# A nanobody against bacterial hydroxyproline-2-epimerase

The starting design was a 118-residue nanobody modelled against a bacterial hydroxyproline-2-epimerase, with its second and third binding loops, CDR2 and CDR3, making most of the contact. Every structure and binding effect here was computed, and only experiments could confirm them.

Target sequence: MAKHIFDCIDAHTCGNPVRLVRSGAPELIGENMMDKREHFIKDYYWILKSLMFEPRGHDLMSGGFLYQPKSDEFDVGILFIETSGCLPMCGHGTIGLVTIMIEEKLVIPKNKGMVILETPAGRVDAYFSVKNGKVSM

Starting nanobody: EVQLQESGGGLVQAGGSLRLSCAASGSIDRIASSGWYRQAPGKQREVVAVITVVDIIKYVDSVKGRFTISRDNAKNTVYLQMNSLKPEDTAVYYCNVALRDPYGTEEWGKGTLVTVSS

This is the structural model for those sequences.
């Protein structure tokens, strides 16, 4: 049995539980997030089952990984996971993951009040504001 | 508190290579990102490269394709591999970390001199 350690940040955003994997994310092959998603599904789907299914997760939880995006047009690449699958896009997941990445300073947005995401489904511009260290979207 | 110790600076001819290292100690669990900045004589300090704890990387345009930032979590060390060095890269290079707190706390190393001769 291989030993794998995942360091996660769990939070609630707008009443939705979210899990961002801070370390332990797999290295994925792909020129973009769509290709990386295909690699994850092929070789790493066991990670989704390990993190998102009971006892470590549950059906209401959204999860995700952050990756270097395909180009400087984007601030960050996102891969979404939940019990229903490794989705190309997830609205609840986006809200939760953006909140965590900004509050925890995991990304370096090039534009004030906006982070540009590369998702497997394409570009997403996520707008946010910060008040007293707290993010709102 | 986080303490930073740079190493690897020196004199190199144009076209050469150096690798800078920055070892971090102390409250390292609070680090959100690490980076390299440089300050040439008579100029303001500028960002060179930044890497976050989730391996999101940014470079200043003038070093893209020549410099590579990386980190080794087991050694709590961040590296800057500098290839194809130019005289314009001559500067004191500083290691920097940003902490996960609402105040935007940063910690700086003392710097290491890189001199690139023609």
């Amino acid at each position: 049995m291989a030993k794998h350690i995942f360091d996660c940040i769990d939070a609630h955003t707008c009443g939705n539980p979210v899990r961002l994997v801070r370390s332990g994310a797999p290295e994925l092959i792909g020129e973009n997030m769509m290709d990386k998603r295909e690699h994850f599904i092929k070789d790493y789907y066991w990670i989704l089952k390990s993190l998102m299914f009971e006892p470590r997760g549950h059906d209401l939880m959204s999860g995700g990984f952050l990756y270097q995006p395909k180009s400087d047009e984007f601030d960050v690449g996102i891969l979404f996971i939940e019990t229903s699958g490794c989705l190309p896009m997830c609205g609840h997941g986006t809200i939760g993951l953006v909140t965590i990445m900004i509050e925890e300073k995991l990304v370096i947005p090039k534009n004030k009040g906006m982070v540009i995401l590369e998702t497997p489904a394409g570009r997403v511009d996520a707008y946010f504001s910060v008040k007293n260290g707290k993010v709102s979207m | 508190e986080v303490q930073l110790q740079e190493s690897g600076g020196g004199l190199v001819q144009a076209g050469g290579s150096l690798r800078l290292s920055c070892a971090a100690s102390g409250s390292i669990d609070r680090i959100a990102s690490s980076g390299w900045y440089r300050q040439a004589p008579g100029k303001q300090r500028e960002v060179v490269a930044v890497i976050t704890v989730v391996d999101i990387i940014k470079y200043v345009d003038s070093v893209k394709g020549r410099f590579t930032i990386s980190r080794d979590n087991a050694k709590n060390t961040v590296y800057l591999q500098m290839n194809s060095l130019k005289p314009e890269d001559t500067a004191v290079y500083y290691c920097n970390v940003a902490l996960r707190d609402p105040y935007g706390t940063e910690e700086w190393g003392k710097g290491t001199l890189v001199t690139v001769s023609s």

Residues are numbered sequentially along each chain, without an antibody numbering scheme.

In CDR2, T52 hydrogen-bonded to the backbone of target L106 and rested against target L106 and I108. Binder V50 also leaned on I108, V54 met target R22, L66 and L106, and I56 lay against target Y67 and V76. The backbone of binder I57 bonded to target Q68, while binder K58 touched I108 and formed a salt bridge with target D75.

A32 in CDR1 touched target K105. R100 in CDR3 paired with target E104 but sat near the positive target R22. In the framework, K64 paired with target D72, which also lay near the binder's negative D61.

Each mutant was compared with the parent, meaning the best design up to that point. All mutations were in the nanobody.

## CDR3 and CDR2 on the target surface

The mutation L99->Y replaced a CDR3 leucine that only grazed target K105. This mutant ranked higher and became the parent. The tyrosine touched K105 just as lightly, and binder V54 lost its contact with target L66, so the contacts did not explain the gain.

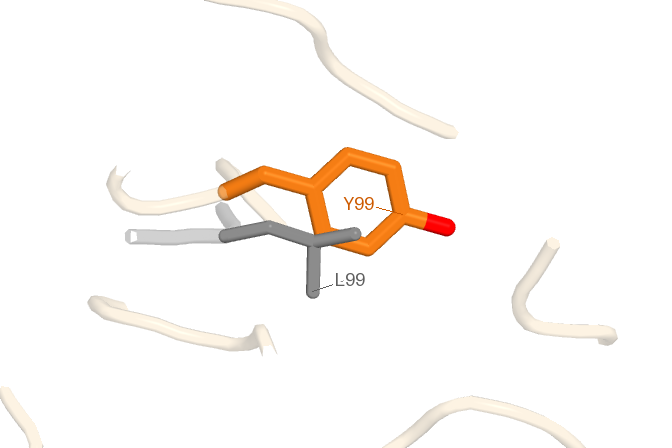
L99->Y has no target residue near enough to draw; in the close-ups, old side chains are gray, new ones orange and target residues blue. Throughout, dashed lines are the polar contacts of just the one model drawn; only those that persist from model to model count as bonds in the text.

V54->H changed the CDR2 valine that lay against target R22 and L106. It was expected to hurt badly, and the parent was kept. No reliable binding pose emerged. Valine is compact and nonpolar, so a larger, polar ring may have been hard to fit between these target side chains.

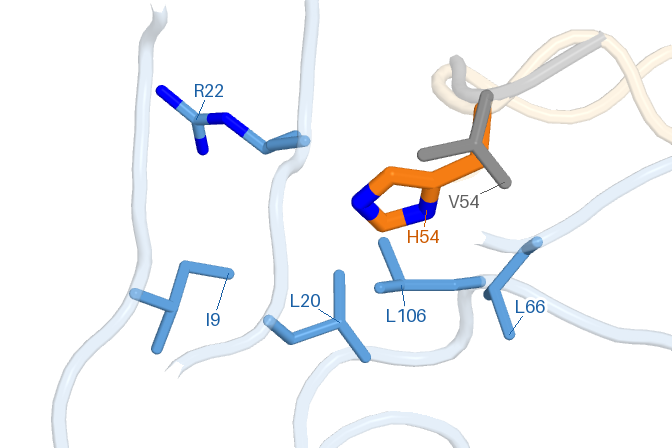
V54->H is laid onto the parent's pose, with target I9, L20, R22, L66 and L106.

The next mutant combined D55->E, I57->T and P102->K. In CDR2, D55 had brushed target Q68 and I57 had bonded to it through the backbone, while P102 in CDR3 had skimmed target N132 and G133. The combination ranked lower and was dropped. Binder E55 and K102 remained marginal contacts, and T57 kept the backbone bond while adding another hydrogen bond to Q68. An extra hydrogen bond need not pay, since polar groups give up bonds to water to form it, but the loss could not be assigned to any one mutation.

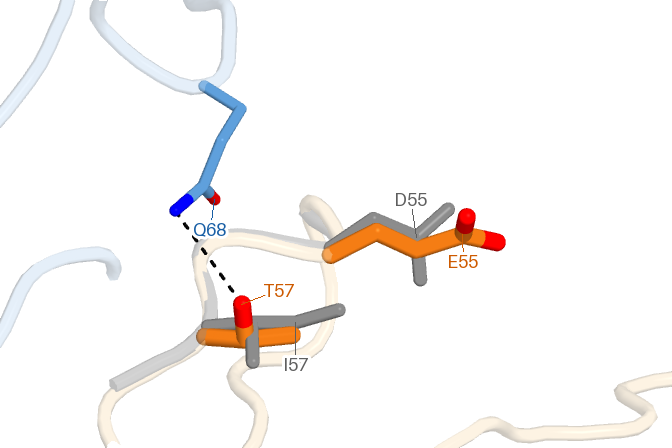
I57->T and D55->E are shown with target Q68.

S34->T in CDR1 came together with A98->L and G104->D in CDR3, all at positions with no lasting target contact. The set was expected to help, and all three mutations passed into the new parent.

Binder T34 still made no steady contact, but L98 now lay against target K105, and the binder's D104 formed a salt bridge with that lysine. The backbones of binder Y99 and D101 also gained hydrogen bonds to it. Lysine has a hydrocarbon stem and a charged tip, so a leucine and an aspartate make complementary partners for it. That arrangement plausibly explained the gain, although the share of each mutation was unknown.

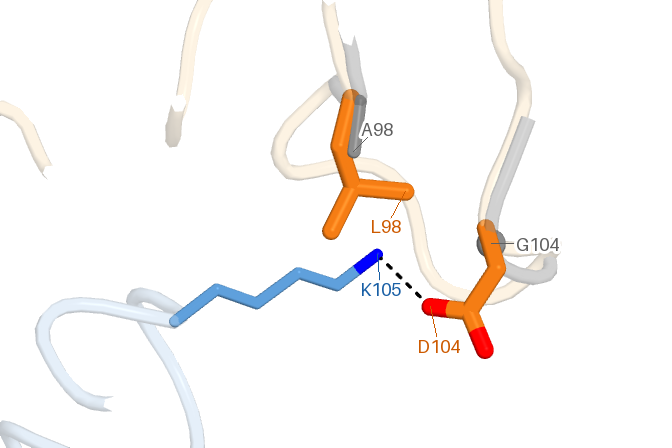
A98->L and G104->D are shown with target K105.

Another mutant carried V54->D, L98->W and D101->Y. The valine had touched target R22 and L106, the leucine had rested on target K105, and the aspartate's backbone had bonded to that same lysine. It ranked far lower and was discarded, with no dependable pose to inspect. An aspartate might seem a natural partner for R22, but it would also put a charge against the nonpolar L106. The bulky aromatic rings could equally have disturbed the fit around K105.

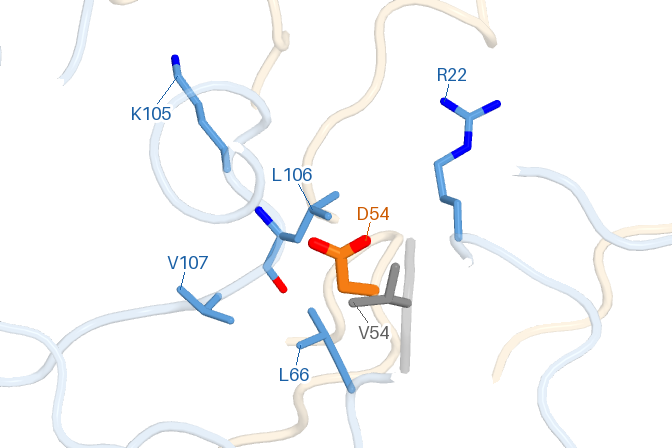
V54->D is laid onto the parent's pose, with target R22, L66, K105, L106 and V107.

## CDR1 and the contact with target Q68

I28->T altered a CDR1 residue that made no steady contact with the target. The ranking was essentially unchanged, and the parent kept its isoleucine. Threonine made no lasting contact either, which suggested that this position had little bearing on the interface.

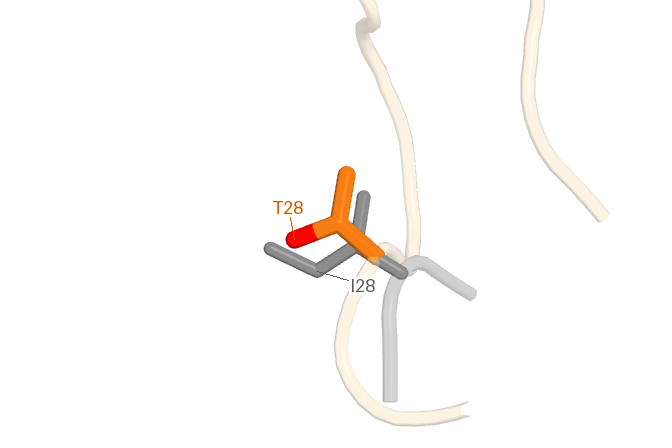
I28->T is shown, with no target residue near enough to draw.

I57->W in CDR2 was paired with E106->Q in CDR3. The isoleucine had bonded to target Q68 through its backbone, and the binder's E106 had no regular target partner. This pair ranked higher, and both mutations were carried forward. W57 preserved the backbone bond and added packing against Q68, while binder Q106 stayed out of steady contact. Tryptophan's broad ring offers a good surface for a glutamine side chain, making it the likelier contributor, though removing the charge at binder position 106 may also have mattered.

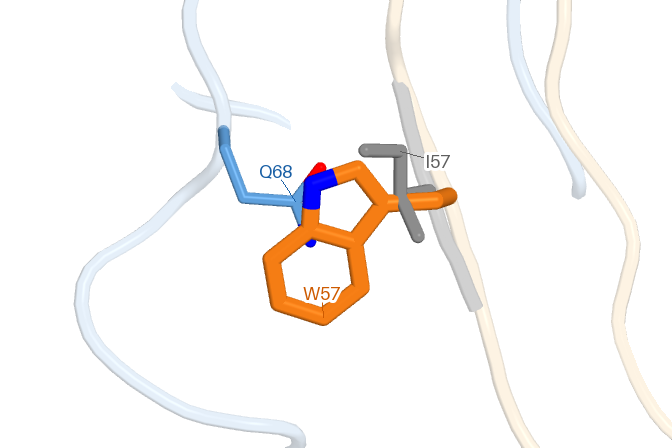
I57->W is shown with target Q68.

## CDR3 around target K105

D101->K reversed the charge of a residue whose backbone bonded to target K105. The change was expected to hurt and was not kept. Binder K101 had no steady target contact, and the backbone bond from binder Y99 disappeared too. A side chain can evidently matter even when its residue touches the target through the backbone. Aspartate may have helped shape the loop, and a positive replacement may also have been repelled by K105.

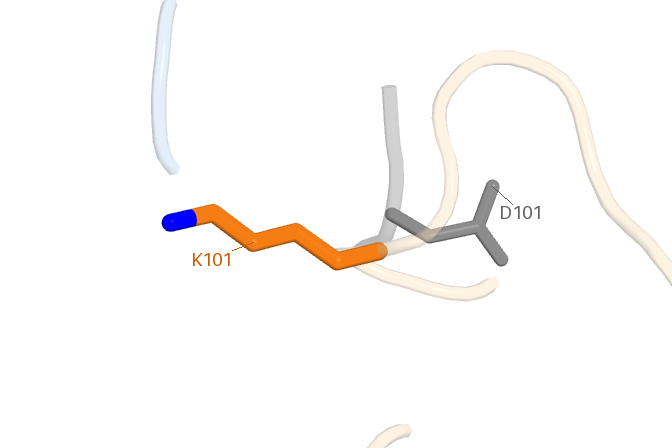
D101->K is shown, with no target residue near enough to draw.

L98->F put an aromatic ring in place of the leucine resting on target K105. It ranked below the parent, so leucine stayed. F98 failed to hold the contact, and binder Y99 again lost its backbone bond. Being nonpolar was apparently insufficient here: the rigid ring probably fitted the lysine less well and shifted the neighbouring backbone.

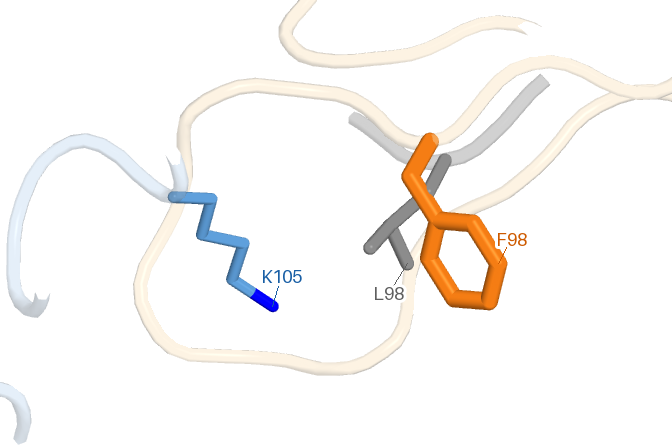
L98->F is shown with target K105.

## CDR2 along target L106 to I108

V54->S, I56->M and K58->Q were made together. V54 had touched target R22 and L106, and I56 had touched target Y67 and V76. In this parent, K58 paired with target D75, lay against target I108 and also bonded to that residue's backbone. The mutant ranked much lower and was set aside.

Binder S54 traded its packing for a hydrogen bond to the backbone of R22. M56 left V76 and lay against target L66, Y67 and Q68. Q58 kept the I108 contacts but, being neutral, lost the salt bridge. Binder T52 also lost a contact it had by then made with target V107. The new interactions probably could not offset the lost packing and charge pairing.

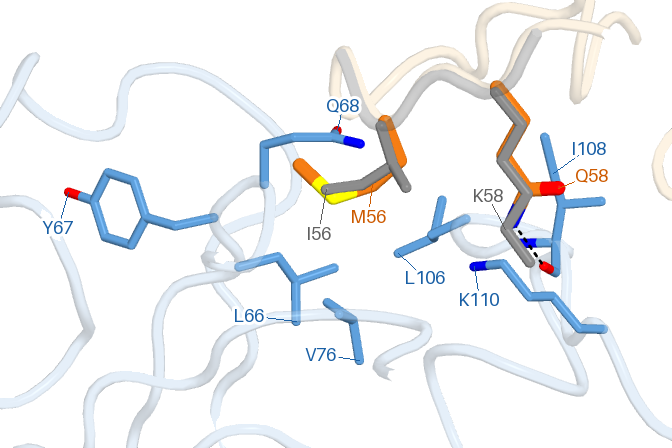
I56->M and K58->Q are shown with target L66, Y67, Q68, V76, L106, I108 and K110.

The following mutant joined T52->I with D101->E. The threonine had bonded to the backbone of target L106 and nestled against target L106, V107 and I108, while the aspartate's backbone had bonded to target K105. Together they were expected to hurt greatly, and neither was retained.

Binder I52 kept the packing but had no hydroxyl for the hydrogen bond. E101 lost steady contact despite keeping the negative charge, and binder K58 let go of target D75 and I108. Binder I56 gained packing on target L66 and Q68, and R100 on target E104. These scattered changes suggested that the nanobody had shifted after losing polar anchors.

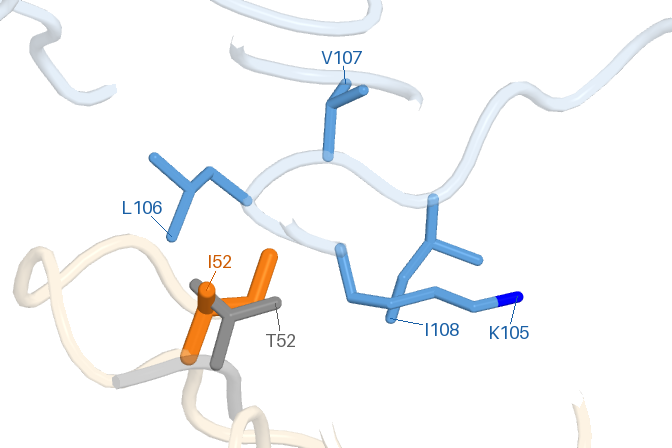
T52->I is shown with target K105, L106, V107 and I108.

T52->I was also tried with Y99->N and D101->H. The parent's T52 held the target's L106 to I108 stretch by packing and a hydrogen bond, and the backbones of Y99 and D101 bonded to target K105. This mutant fell far down the ranking, leaving the parent in place. I52 again packed without the hydrogen bond, and neither N99 nor H101 held a steady contact. Binder V53 now touched target R22, and V54 and I56 touched target L66, but this extra packing seemed a poor substitute for the lost bonds.

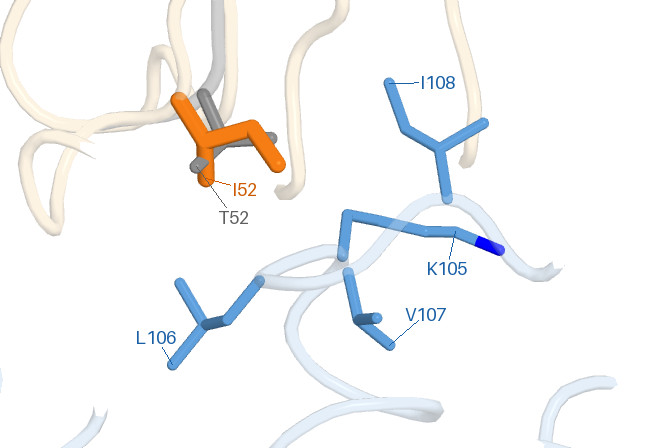
T52->I is shown alongside target K105, L106, V107 and I108.

## The binder residues facing target R22 and Q68

V54->L, D55->T and R100->N formed the next mutant. V54 had rested on target R22 and L106, D55 had grazed target Q68, and R100 had paired with target E104 while sitting near R22. A large drop in rank followed, and the mutant was rejected.

Binder L54 kept valine's contacts and reached target L66, while T55 remained peripheral. N100 removed the like-charge pairing with R22, but exchanged the salt bridge for a neutral hydrogen bond and packing with E104. The salt bridge may have been worth more than the repulsion cost, or leucine may have crowded its site.

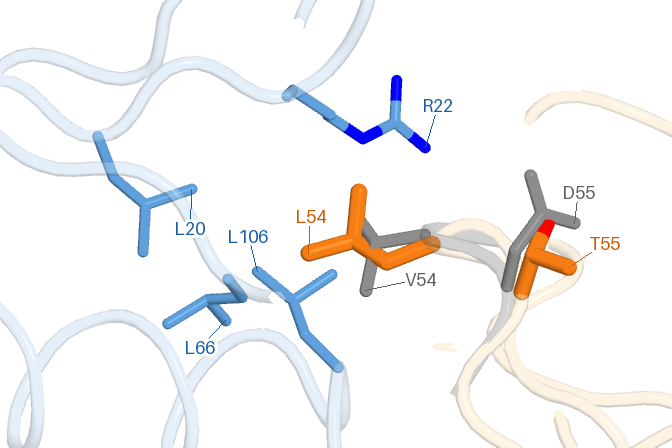
V54->L and D55->T are shown with target L20, R22, L66 and L106.

W57->L replaced the tryptophan that lay against target Q68 and bonded to it through the backbone. This single change was expected to hurt, so tryptophan remained. Leucine preserved both kinds of contact, but presumably covered the glutamine less fully. That reading supported a real contribution from the ring in the earlier I57->W mutant.

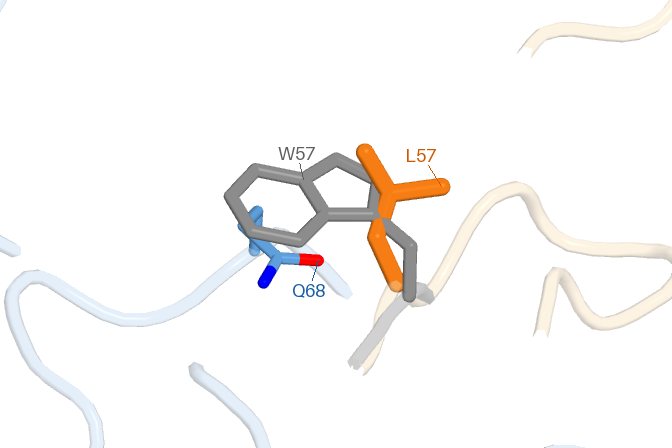
W57->L is shown with target Q68.

## The three loops along target K105 to G133

A32->I and T52->V were tested as a pair. The CDR1 alanine had touched target K105, and the CDR2 threonine had bonded to the backbone of target L106 while packing from there to I108. The pair ranked far below the parent and was not adopted.

Binder I32 still touched K105, but V52 only grazed L106, and binder L98, Y99 and D101 all lost their hold on K105. Valine resembles threonine in shape but lacks its hydroxyl, so this result again pointed to the hydrogen bond. The larger I32 may also have displaced CDR3 from the lysine.

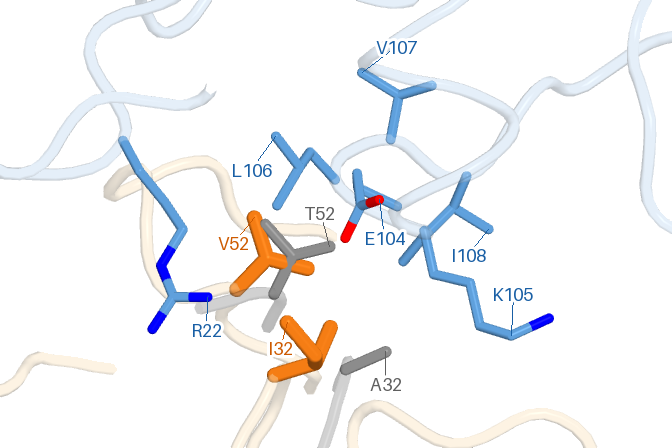
T52->V and A32->I are shown with target R22, E104, K105, L106, V107 and I108.

P102->S changed a CDR3 proline that lightly touched target G133. It made no appreciable difference to the ranking, and proline was retained. Serine merely brushed target N132 and G133, suggesting that this edge of the interface did not depend on proline's rigidity.

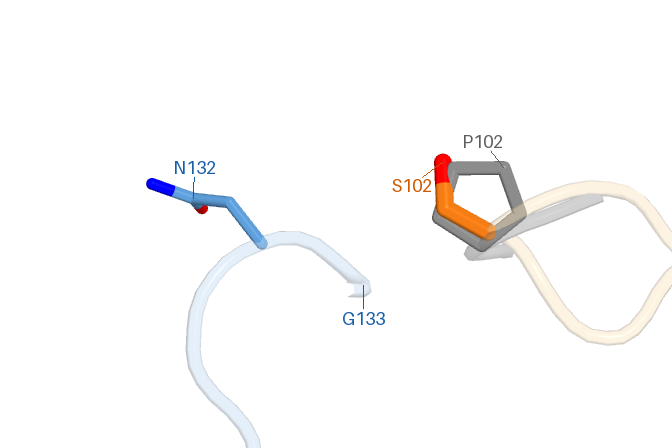
P102->S is shown with target N132 and G133.

## What this target wants from a binder

The best design carried S34->T, I57->W, A98->L, L99->Y, G104->D and E106->Q. It ranked far higher than the start, and its interface was predicted with confidence.

Final nanobody: EVQLQESGGGLVQAGGSLRLSCAASGSIDRIASTGWYRQAPGKQREVVAVITVVDIWKYVDSVKGRFTISRDNAKNTVYLQMNSLKPEDTAVYYCNVLYRDPYDTQEWGKGTLVTVSS

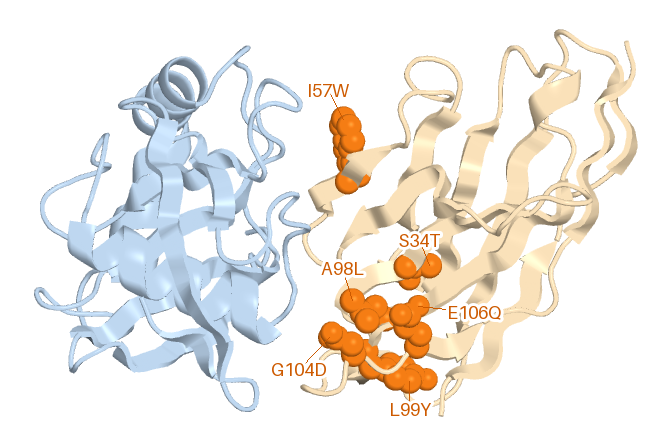
The final complex shows the target in pale blue, the binder in pale orange and the side chains that differ from the start as orange spheres.

The predictions favored surrounding target K105 with a small residue at binder position 32, leucine at 98 and aspartate at 104. They also favored tyrosine at 99 and aspartate at 101, whose backbones bonded to that lysine. Phenylalanine at 98 and lysine at 101 each ranked lower on their own.

In CDR2, the preferred pattern was a hydroxyl-bearing threonine at 52 for the backbone of target L106, a compact valine at 54 and a broad aromatic ring at 57 against target Q68. Nonpolar V50 and I56 supplied packing, while positive K58, K64 and R100 paired with target D75, D72 and E104, respectively. Binder positions 28 and 102 tolerated the small polar residues tried singly.

The predictions argued against removing the hydroxyl at binder position 52, replacing valine at 54, or giving up the salt bridges at 58 and 100. Apart from V54->H, those warnings came from combined mutants and were less certain. Overall, the favored designs added contacts around target K105 and Q68 while keeping the existing hydrogen bonds and salt bridges intact.